The target is the bacterial protein GrpE.

Target sequence: MQNNNAKVKGEQKETNKKDEKDLKIEELENQNKRVLADYRNLENRAGQERGEWILKANKQLLLNILPVLDTLIQASKHSGNESLTLSLQQFAGILEKEGVRKIETLGKNFDPNLMEGIQTIEGEDGKVIEELRTGYMLYDKVLRPAQVSVGKGK

Starting nanobody (both chains are numbered sequentially): EVQLVESGGGVVQPGGSLRLSCAASGFTNNTSIMYWYRQAAGIERELIASIMENGFANYVDSVKGRFTISRDNSENTMYLQMNSLRAEDTGLYYCAKDRISGGRLGLKWNPEDLYWGQGTLVTVSS

Predicted structure:
């Protein structure tokens, strides 16, 4: 009777230890999966933050360069100098590789997210009639808004 | 309406002089480059002179030393003083002004990037 009871307790104790180890292994595996997921999330966040810091640093330099670019483009148009024009094409190509692109204006609807309406002049209502300053995107963000004259219908 | 109106064209003998004017209206922006073009019969329009807001002028070789471009920014008016006129100067003279002050990044700009006047006729004949 007691040997039968001790055997039953012993089997239950071994079964409980085995079940206890199996539950602990499963718990540790789940914790490991969570830690790996957290690590990957942190790594992704760190990569995103680094990209944003690089972009912000370049933004200020680009903003300082744009007025000079405006002047050089006007000089190219005025002089018709092919050497200057070819140099500006090369410079524009470098800017495009860095994610800079022109905001299209003439004949487009005025878009206050991309453009500043400096004045209204006679023309098709709500359309851009002239561009007073070229605007640029840096990737999908506005680097410098365009400045435009907007049409006012009669 | 944005308008460019040329005046001062006419008939003149070789060696004579004319002064063309271009009055711009409907603008408040003086930062644009202004241009004189001419068109002889059967030929495409050609640029002959341009002037920046600061008064810096550029000329093609065929008119350099004979023509003087100037502008009055307070009145939005541009002038072309034409001296020592020749028969080959005969043509329709157009005033033009940029619609894009900052310009395009590309090399070519379309004629549609300019405002145009209707032209004034200059005839040099004996």
């Amino acid at each position: 009777m007691q040997n039968n009871n001790a055997k039953v307790k012993g089997e239950q104790k071994e079964t409980n230890k085995k079940d206890e180890k199996d539950l602990k292994i499963e718990e540790l595996e789940n914790q490991n999966k969570r830690v790996l997921a957290d690590y990957r999330n942190l790594e992704n966040r760190a990569g995103q933050e680094r990209g944003e810091w690089i972009l912000k640093a370049n933004k200020q330099l680009l903003l300082n360069i744009l007025p000079v670019l405006d002047t050089l483009i006007q000089a190219s148009k005025h002089s018709g100098n092919e050497s200057l024009t070819l140099s500006l094409q090369q410079f524009a190509g470098i800017l495009e590789k860095e994610g800079v692109r022109k905001i299209e204006t003439l004949g487009k609807n005025f878009d206050p997210n991309l453009m500043e309406g400096i004045q209204t002049i006679e023309g098709e209502d709500g359309k851009v009639i002239e561009e007073l300053r070229t605007g640029y995107m840096l990737y999908d963000k506005v680097l410098r808004p365009a400045q435009v004259s907007v049409g006012k219908g009669k | 309406e944005v308008q460019l109106v040329e005046s001062g064209g006419g008939v003149v003998q070789p060696g004579g002089s004319l002064r063309l004017s271009c009055a711009a209206s409907g603008f408040t922006n003086n930062t644009s480059i202004m241009y004189w073009y001419r068109q002889a019969a059967g030929i495409e329009r050609e640029l002959i002179a341009s002037i920046m807001e600061n008064g810096f002028a550029n000329y093609v070789d065929s008119v350099k030393g004979r023509f003087t471009i100037s502008r009055d920014n307070s009145e939005n008016t541009m002038y072309l003083q034409m001296n020592s006129l020749r028969a080959e100067d005969t043509g329709l003279y157009y005033c033009a002004k940029d619609r894009i002050s900052g310009g395009r990044l590309g090399l070519k700009w379309n004629p549609e990037d300019l405002y145009w006047g209707q032209g004034t006729l200059v005839t040099v004949s004996s």

All structures and binding effects described here are computed predictions, and none has been measured.

## Mutant 1

In the binder's CDR3, Ile100 changes to Val, Leu105 to Trp and Leu107 to Ile. Ile100 rests against target Leu106 and Glu131, Leu105 against target Ala92 and Tyr136, and Leu107 against target Gln89. When these substitutions are introduced, predicted binding weakens. No reliable complex emerges to show which is responsible, and the starting design remains the running best.

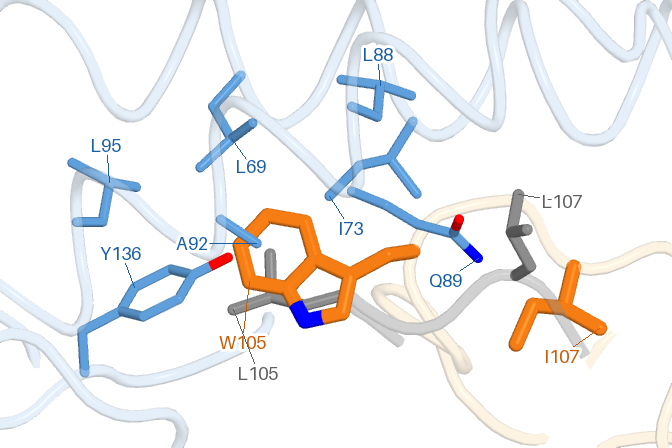
Leu105 to Trp and Leu107 to Ile near target Gln89, Ala92 and Tyr136, with old side chains gray, new ones orange and target residues blue. Here and below, any dashes link polar atoms that lie close in one sampled model; the text goes by what most predictions agree on, which may be fewer bonds.

## Mutant 2

Binder Ile33, which lies against target Gln74, Lys77 and His78, changes to Phe. Ile51 to Thr and Arg104 to Ile alter residues that only graze the target. The set hurts predicted binding badly and is dropped. The binder cannot be placed with confidence, though a phenyl ring might crowd the target helix.

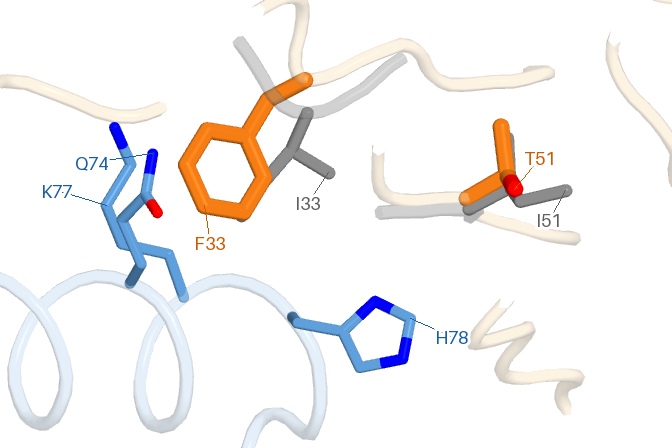
Ile33 to Phe and Ile51 to Thr, overlaid on the earlier pose beside target Gln74, Lys77 and His78.

## Mutant 3

Ile51 to Leu is paired with Tyr115 to Val. Binder Ile51 only brushes target His78, whereas Tyr115 packs against target Glu130 and hydrogen-bonds to it. The mutant is predicted to be a much looser partner and is set aside. Its geometry is uncertain, but valine lacks both the reach and the hydroxyl of tyrosine, a plausible cost.

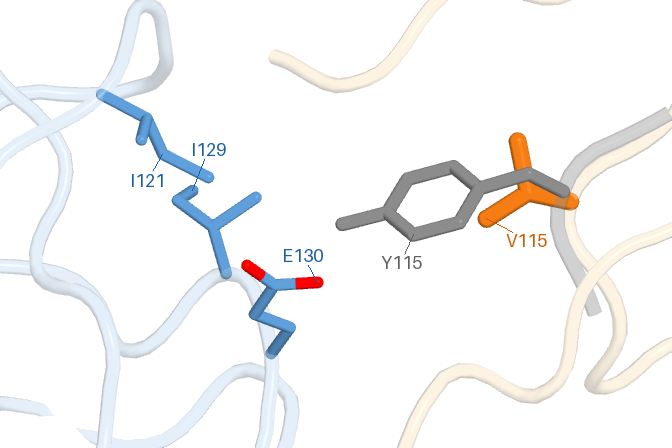
Tyr115 to Val, superimposed on the earlier pose near target Ile121 and Glu130.

## Mutant 4

Binder Ser32, which has no stable target contact, changes to Leu, and Asn58, which leans on target His78, changes to Tyr. The pair is a predicted gain for binding and becomes the running best.

Leu32 reaches target Glu130 and Leu132, while Tyr58 lies against target His78 and Ser79 and hydrogen-bonds to the Ser79 backbone. The backbone of binder residues 101 and 102 gains hydrogen bonds, although Ile33 leaves target Lys77. Both larger side chains probably cover previously unused surface.

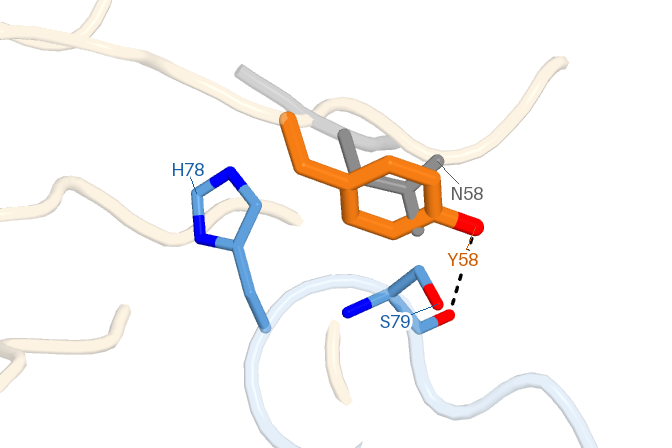
Asn58 to Tyr beside target His78 and Ser79.

## Mutant 5

Binder Ile33, now against target Gln74 and His78, changes to Ser, and Ser101 changes to Gln. Ser101 hydrogen-bonds to the target helix at Gln74 and Lys77, and to the target backbone at Glu131, Leu132 and Thr134. The pair is expected to impair binding severely and is not kept. No dependable structure results; lost nonpolar contact at 33 and crowding at 101 are both possible causes.

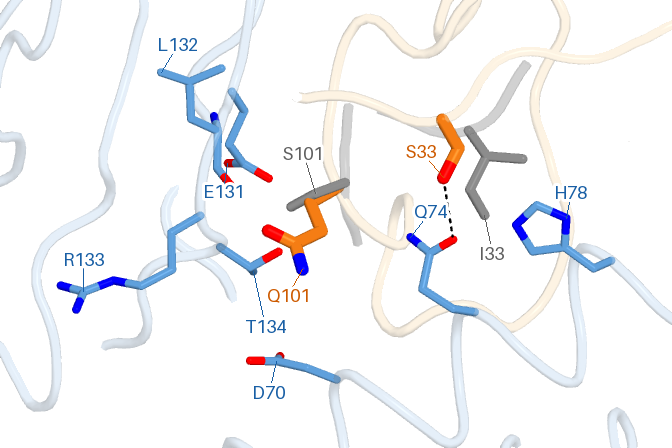
Ser101 to Gln and Ile33 to Ser near target Gln74, His78 and Leu132.

## Mutant 6

Arg104 to Lys alters a binder residue with no lasting contact, and Tyr115 to Asn replaces a partner of target Glu130. Relative to the running best, computed binding deteriorates sharply, so neither is retained. The pose is unresolved, but asparagine, although able to hydrogen-bond, may be too short to replace tyrosine.

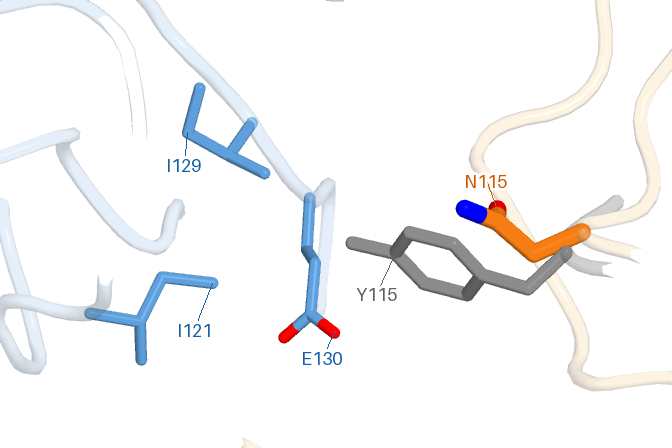
Tyr115 to Asn, overlaid on the earlier pose near target Ile129 and Glu130.

## Mutant 7

Binder Ser50, which hydrogen-bonds to the backbone and side chain of target His78, changes to Gly. Ala57, at the fringe of the same histidine, changes to Val. When both enter the running best, predicted binding is greatly weakened, and they are discarded. The missing serine hydroxyl is a likely contributor, though no trustworthy pose confirms this.

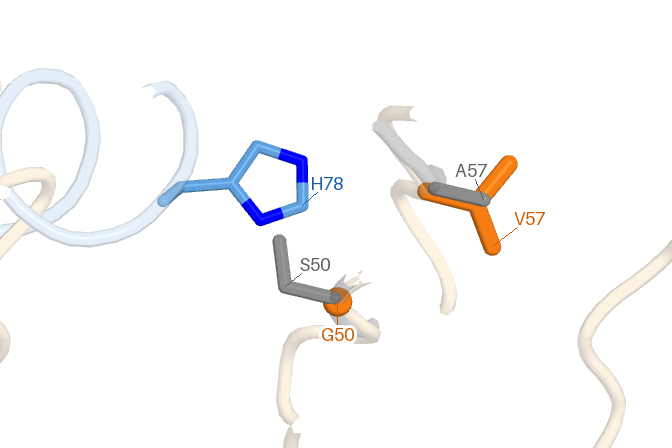
Ser50 to Gly and Ala57 to Val, placed on the earlier pose around target His78.

## Mutant 8

Binder Leu107, now only skimming target Thr85, changes to Ile, and Tyr115, bonded to target Glu130, changes to His. Together they do great harm to modelled binding and are dropped. The complex is poorly defined. Histidine may fall short of Glu130, but Leu107 to Ile also appears in the weaker mutant 1 and could share responsibility.

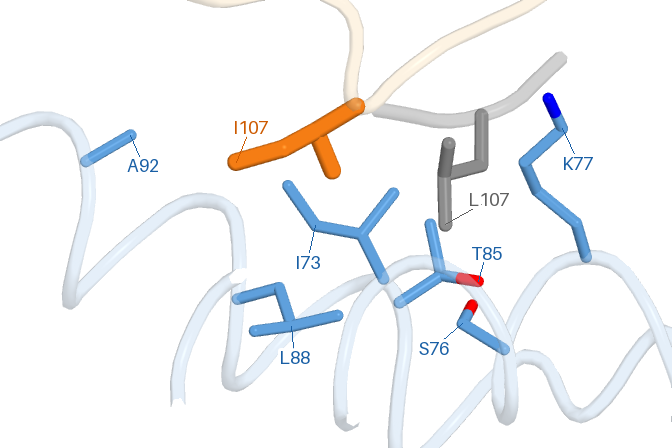
Leu107 to Ile, overlaid on the earlier pose near target Ile73, Thr85 and Leu88.

## Mutant 9

This mutant combines Ile33 to Asn, Ser101 to Arg and Leu105 to Val. Binder Ile33 touches target Gln74 and His78, Ser101 bridges the target's helix and strand, and Leu105 now meets target Ile73. A far looser partner is predicted, leaving the running best unchanged. No clear binding mode separates the effects, though arginine may be too long for position 101.

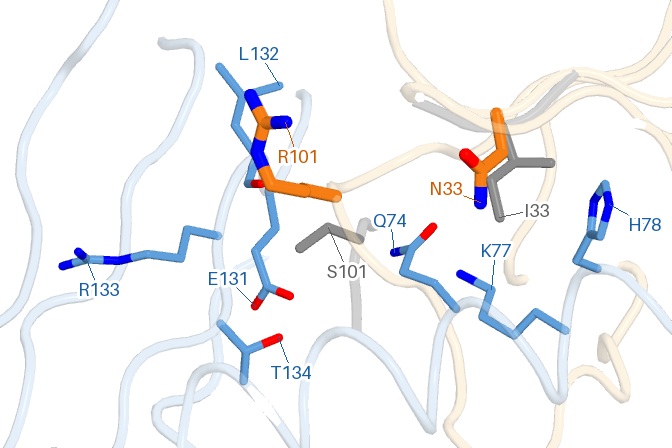
Ser101 to Arg and Ile33 to Asn, set on the earlier pose near target Gln74, His78 and Glu131.

## Mutant 10

Ser101 to Ala removes a hydroxyl from the binder residue bonded to the target backbone at Leu132 and Thr134. Arg104, without a stable contact, changes to Asn, and Leu105, against target Ile73, changes to Trp. The set is a computed gain for binding and is carried forward.

Ala101 gives up those side-chain bonds but keeps its backbone bonds and its packing, while Asn104 remains unengaged. Trp105 spreads across target Leu69, Ala92, Lys102 and Tyr136. Its broad ring plausibly suits this largely nonpolar patch, although its contribution is not isolated.

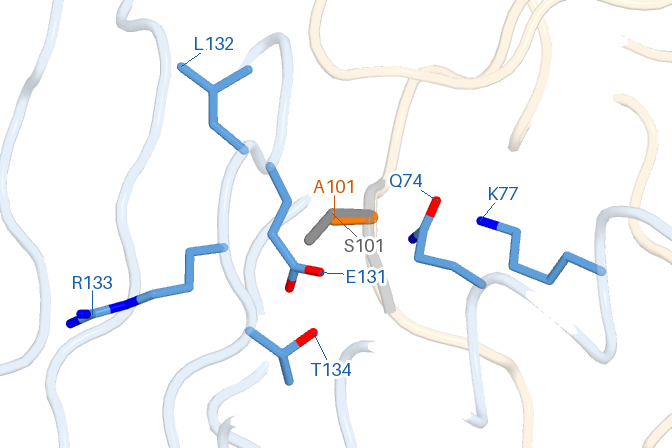
Ser101 to Ala among target Lys77, Glu131, Leu132 and Thr134.

## Mutant 11

Binder Asn29, resting on target Leu132, changes to Ser, and Met52, resting on target His78, changes to Leu. The pair is expected to improve binding and gives the new running best.

Both contacts persist, while Ser29 adds a backbone hydrogen bond to target Glu130 and Leu52 also reaches target Gln74. A closer fit here may outweigh losses elsewhere: binder Glu1 and Ala101 lose backbone bonds to target Glu122 and Gln74, respectively, and Ile33 parts from target His78.

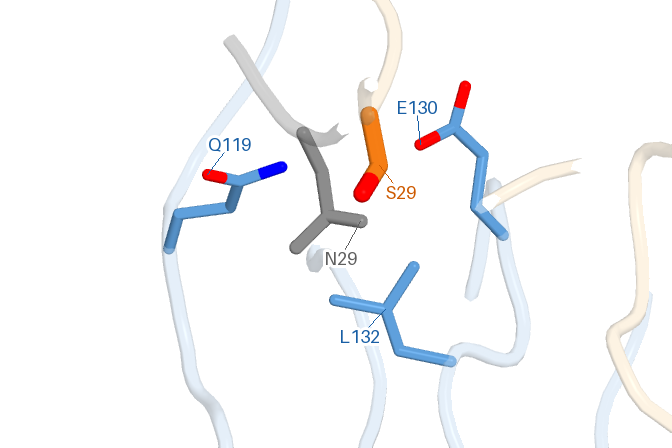
Asn29 to Ser near target Gln119, Glu130 and Leu132.

## Mutant 12

Binder Ala101, which touches target Leu132 and bonds through its backbone to Lys77 and Glu131, changes to Val. Gly106, in only glancing contact, changes to Pro. Predicted binding persists essentially unchanged, and the running best stands.

Val101 keeps the backbone bonds and extends its packing to target Glu131 and Arg133, while Pro106 stays peripheral. Binder Ile33 regains target His78, but Leu52 loses target Gln74 and Arg99 its bond to target Ile129, so the effects may cancel.

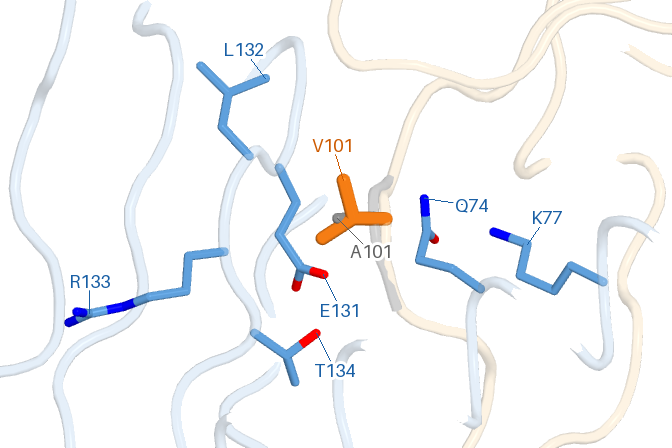
Ala101 to Val beside target Glu131, Leu132 and Arg133.

## Mutant 13

Binder Ile33, against target Gln74, changes to Val, and Tyr58, against target His78 and Ser79, reverts to Asn. With both introduced, modelled binding weakens, and neither is kept. Val33 still touches Gln74, whereas Asn58 retains His78 but loses Ser79 entirely. This suggests that tyrosine's reach matters, although the smaller valine could also contribute.

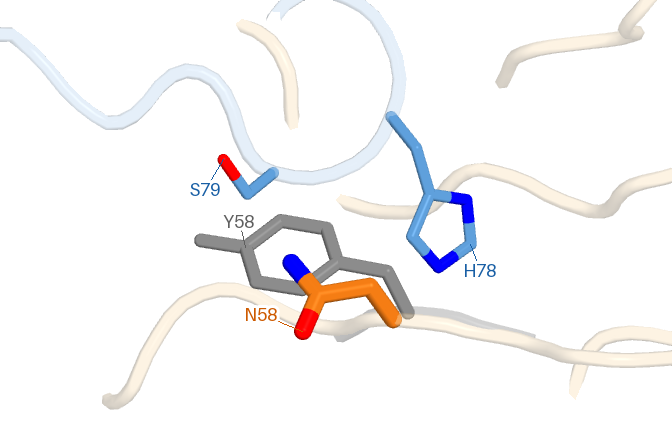
Tyr58 to Asn beside target His78 and Ser79.

## Mutant 14

The substitutions are Asp98 to Asn, Gly103 to Glu and Asp113 to Glu. Binder Asp98 forms a salt bridge with target Lys77, the Gly103 backbone bonds to target Lys102, and Asp113 grazes target Leu106. The set hurts predicted binding severely and is discarded. No reliable pose is available, but neutralizing Asp98 rules out its salt bridge, and replacing glycine may strain the loop.

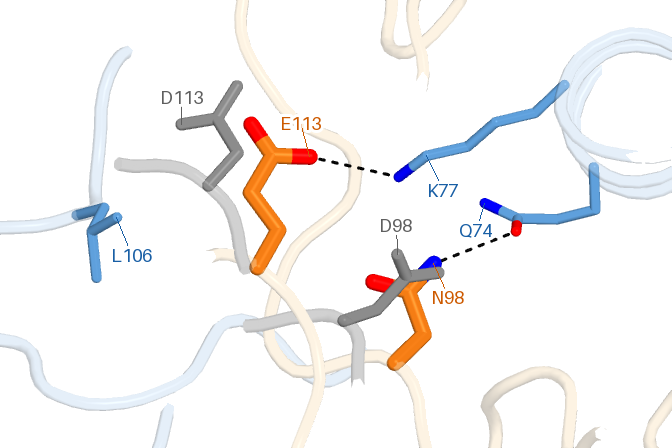
Asp98 to Asn and Asp113 to Glu near target Lys77 and Leu106.

## Mutant 15

Binder Leu52, packed against target Gln74 and His78, changes to Glu, and the peripheral Gly106 changes to Ser. The result is a looser predicted partner and is not adopted.

Glu52 hydrogen-bonds to His78 but loses Gln74, the Ser106 backbone bonds to target Gln89, and Ile33 regains target His78. These contacts may not repay the cost of drawing a carboxylate out of water where leucine or methionine fits.

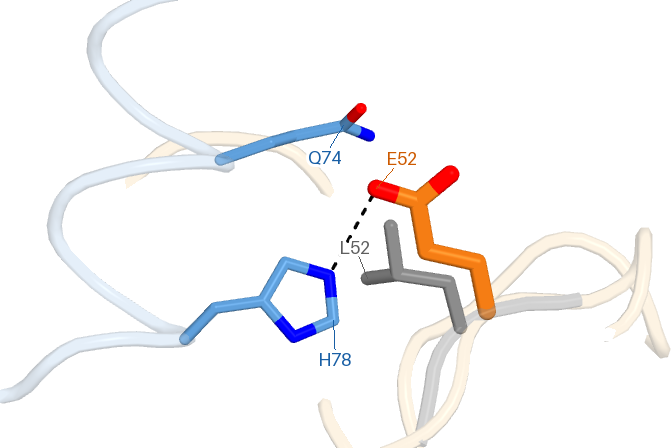
Leu52 to Glu beside target Gln74 and His78.

## Mutant 16

Leu52 to Met is combined with Ala101 to Pro and Leu107 to Pro. Binder Leu52 touches target Gln74 and His78, the Ala101 backbone bonds to target Lys77 and Glu131, and Leu107 meets target Gln89. The set is a large predicted loss and is dropped. The structure is uncertain, but proline lacks an amide hydrogen and restricts the backbone, so either proline could disrupt CDR3.

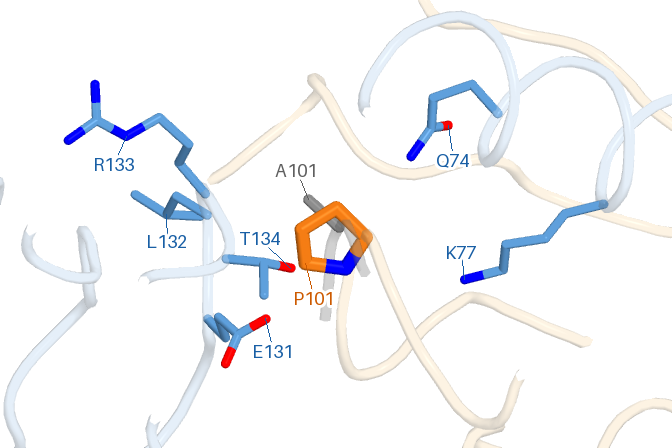
Ala101 to Pro near target Lys77, Glu131 and Leu132.

## Mutant 17

Binder Ser50, hydrogen-bonded to target His78, changes to Tyr, and Gly103, whose backbone bonds to target Lys102, changes to Arg. Computed binding deteriorates steeply, and the running best is retained. No convincing complex forms. Tyrosine may be too large beside His78, while arginine may distort the loop or repel Lys102.

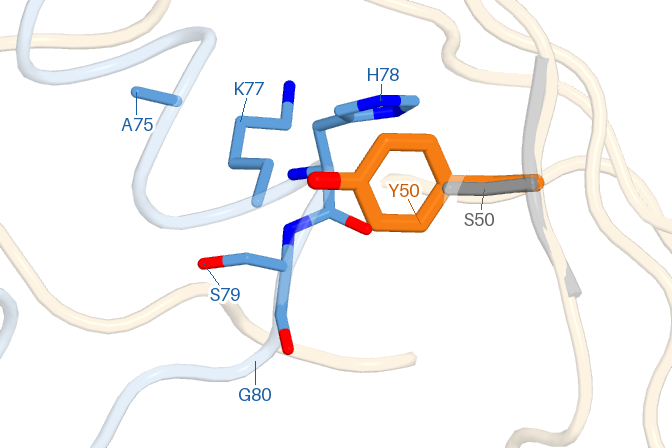
Ser50 to Tyr, overlaid on the earlier pose near target Lys77, His78 and Ser79.

## Overall best and target preferences

Mutant 11 is the overall best, with predicted binding far better than that of the starting design. It carries Asn29 to Ser, Ser32 to Leu, Met52 to Leu, Asn58 to Tyr, Ser101 to Ala, Arg104 to Asn and Leu105 to Trp.

Final sequence: EVQLVESGGGVVQPGGSLRLSCAASGFTSNTLIMYWYRQAAGIERELIASILENGFAYYVDSVKGRFTISRDNSENTMYLQMNSLRAEDTGLYYCAKDRIAGGNWGLKWNPEDLYWGQGTLVTVSS

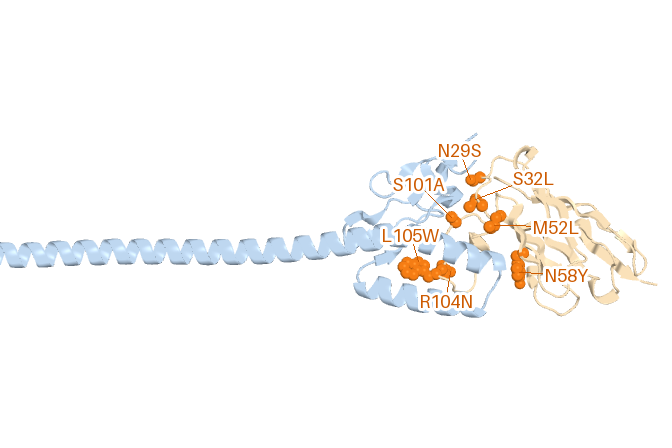
The final complex, with the target pale blue, the binder pale orange and side chains that differ from the start as orange spheres.

The predictions favor a CDR3 that links the target helix at Lys77 to the strand at Glu131. Binder Asp98 supplies a complementary charge, and residues 99 to 103 supply backbone hydrogen bonds, with a compact residue such as alanine at 101 and glycine at 103. Around target Gln74, His78 and Ser79, they favor a small hydroxyl side chain at binder position 50, aliphatic residues at 33 and 52, and tyrosine at 58. Binder Ser29, Leu32 and Tyr115 cover the target strand around Glu130, and Trp105 covers target Ala92, Leu95 and Tyr136.

The predictions disfavor mutants that replace binder Ile33, Ser50, Asp98, Gly103, Leu107 or Tyr115, put glutamate at 52, or place a long side chain or proline at 101. Because every mutant combines substitutions, these preferences for individual positions remain inferences.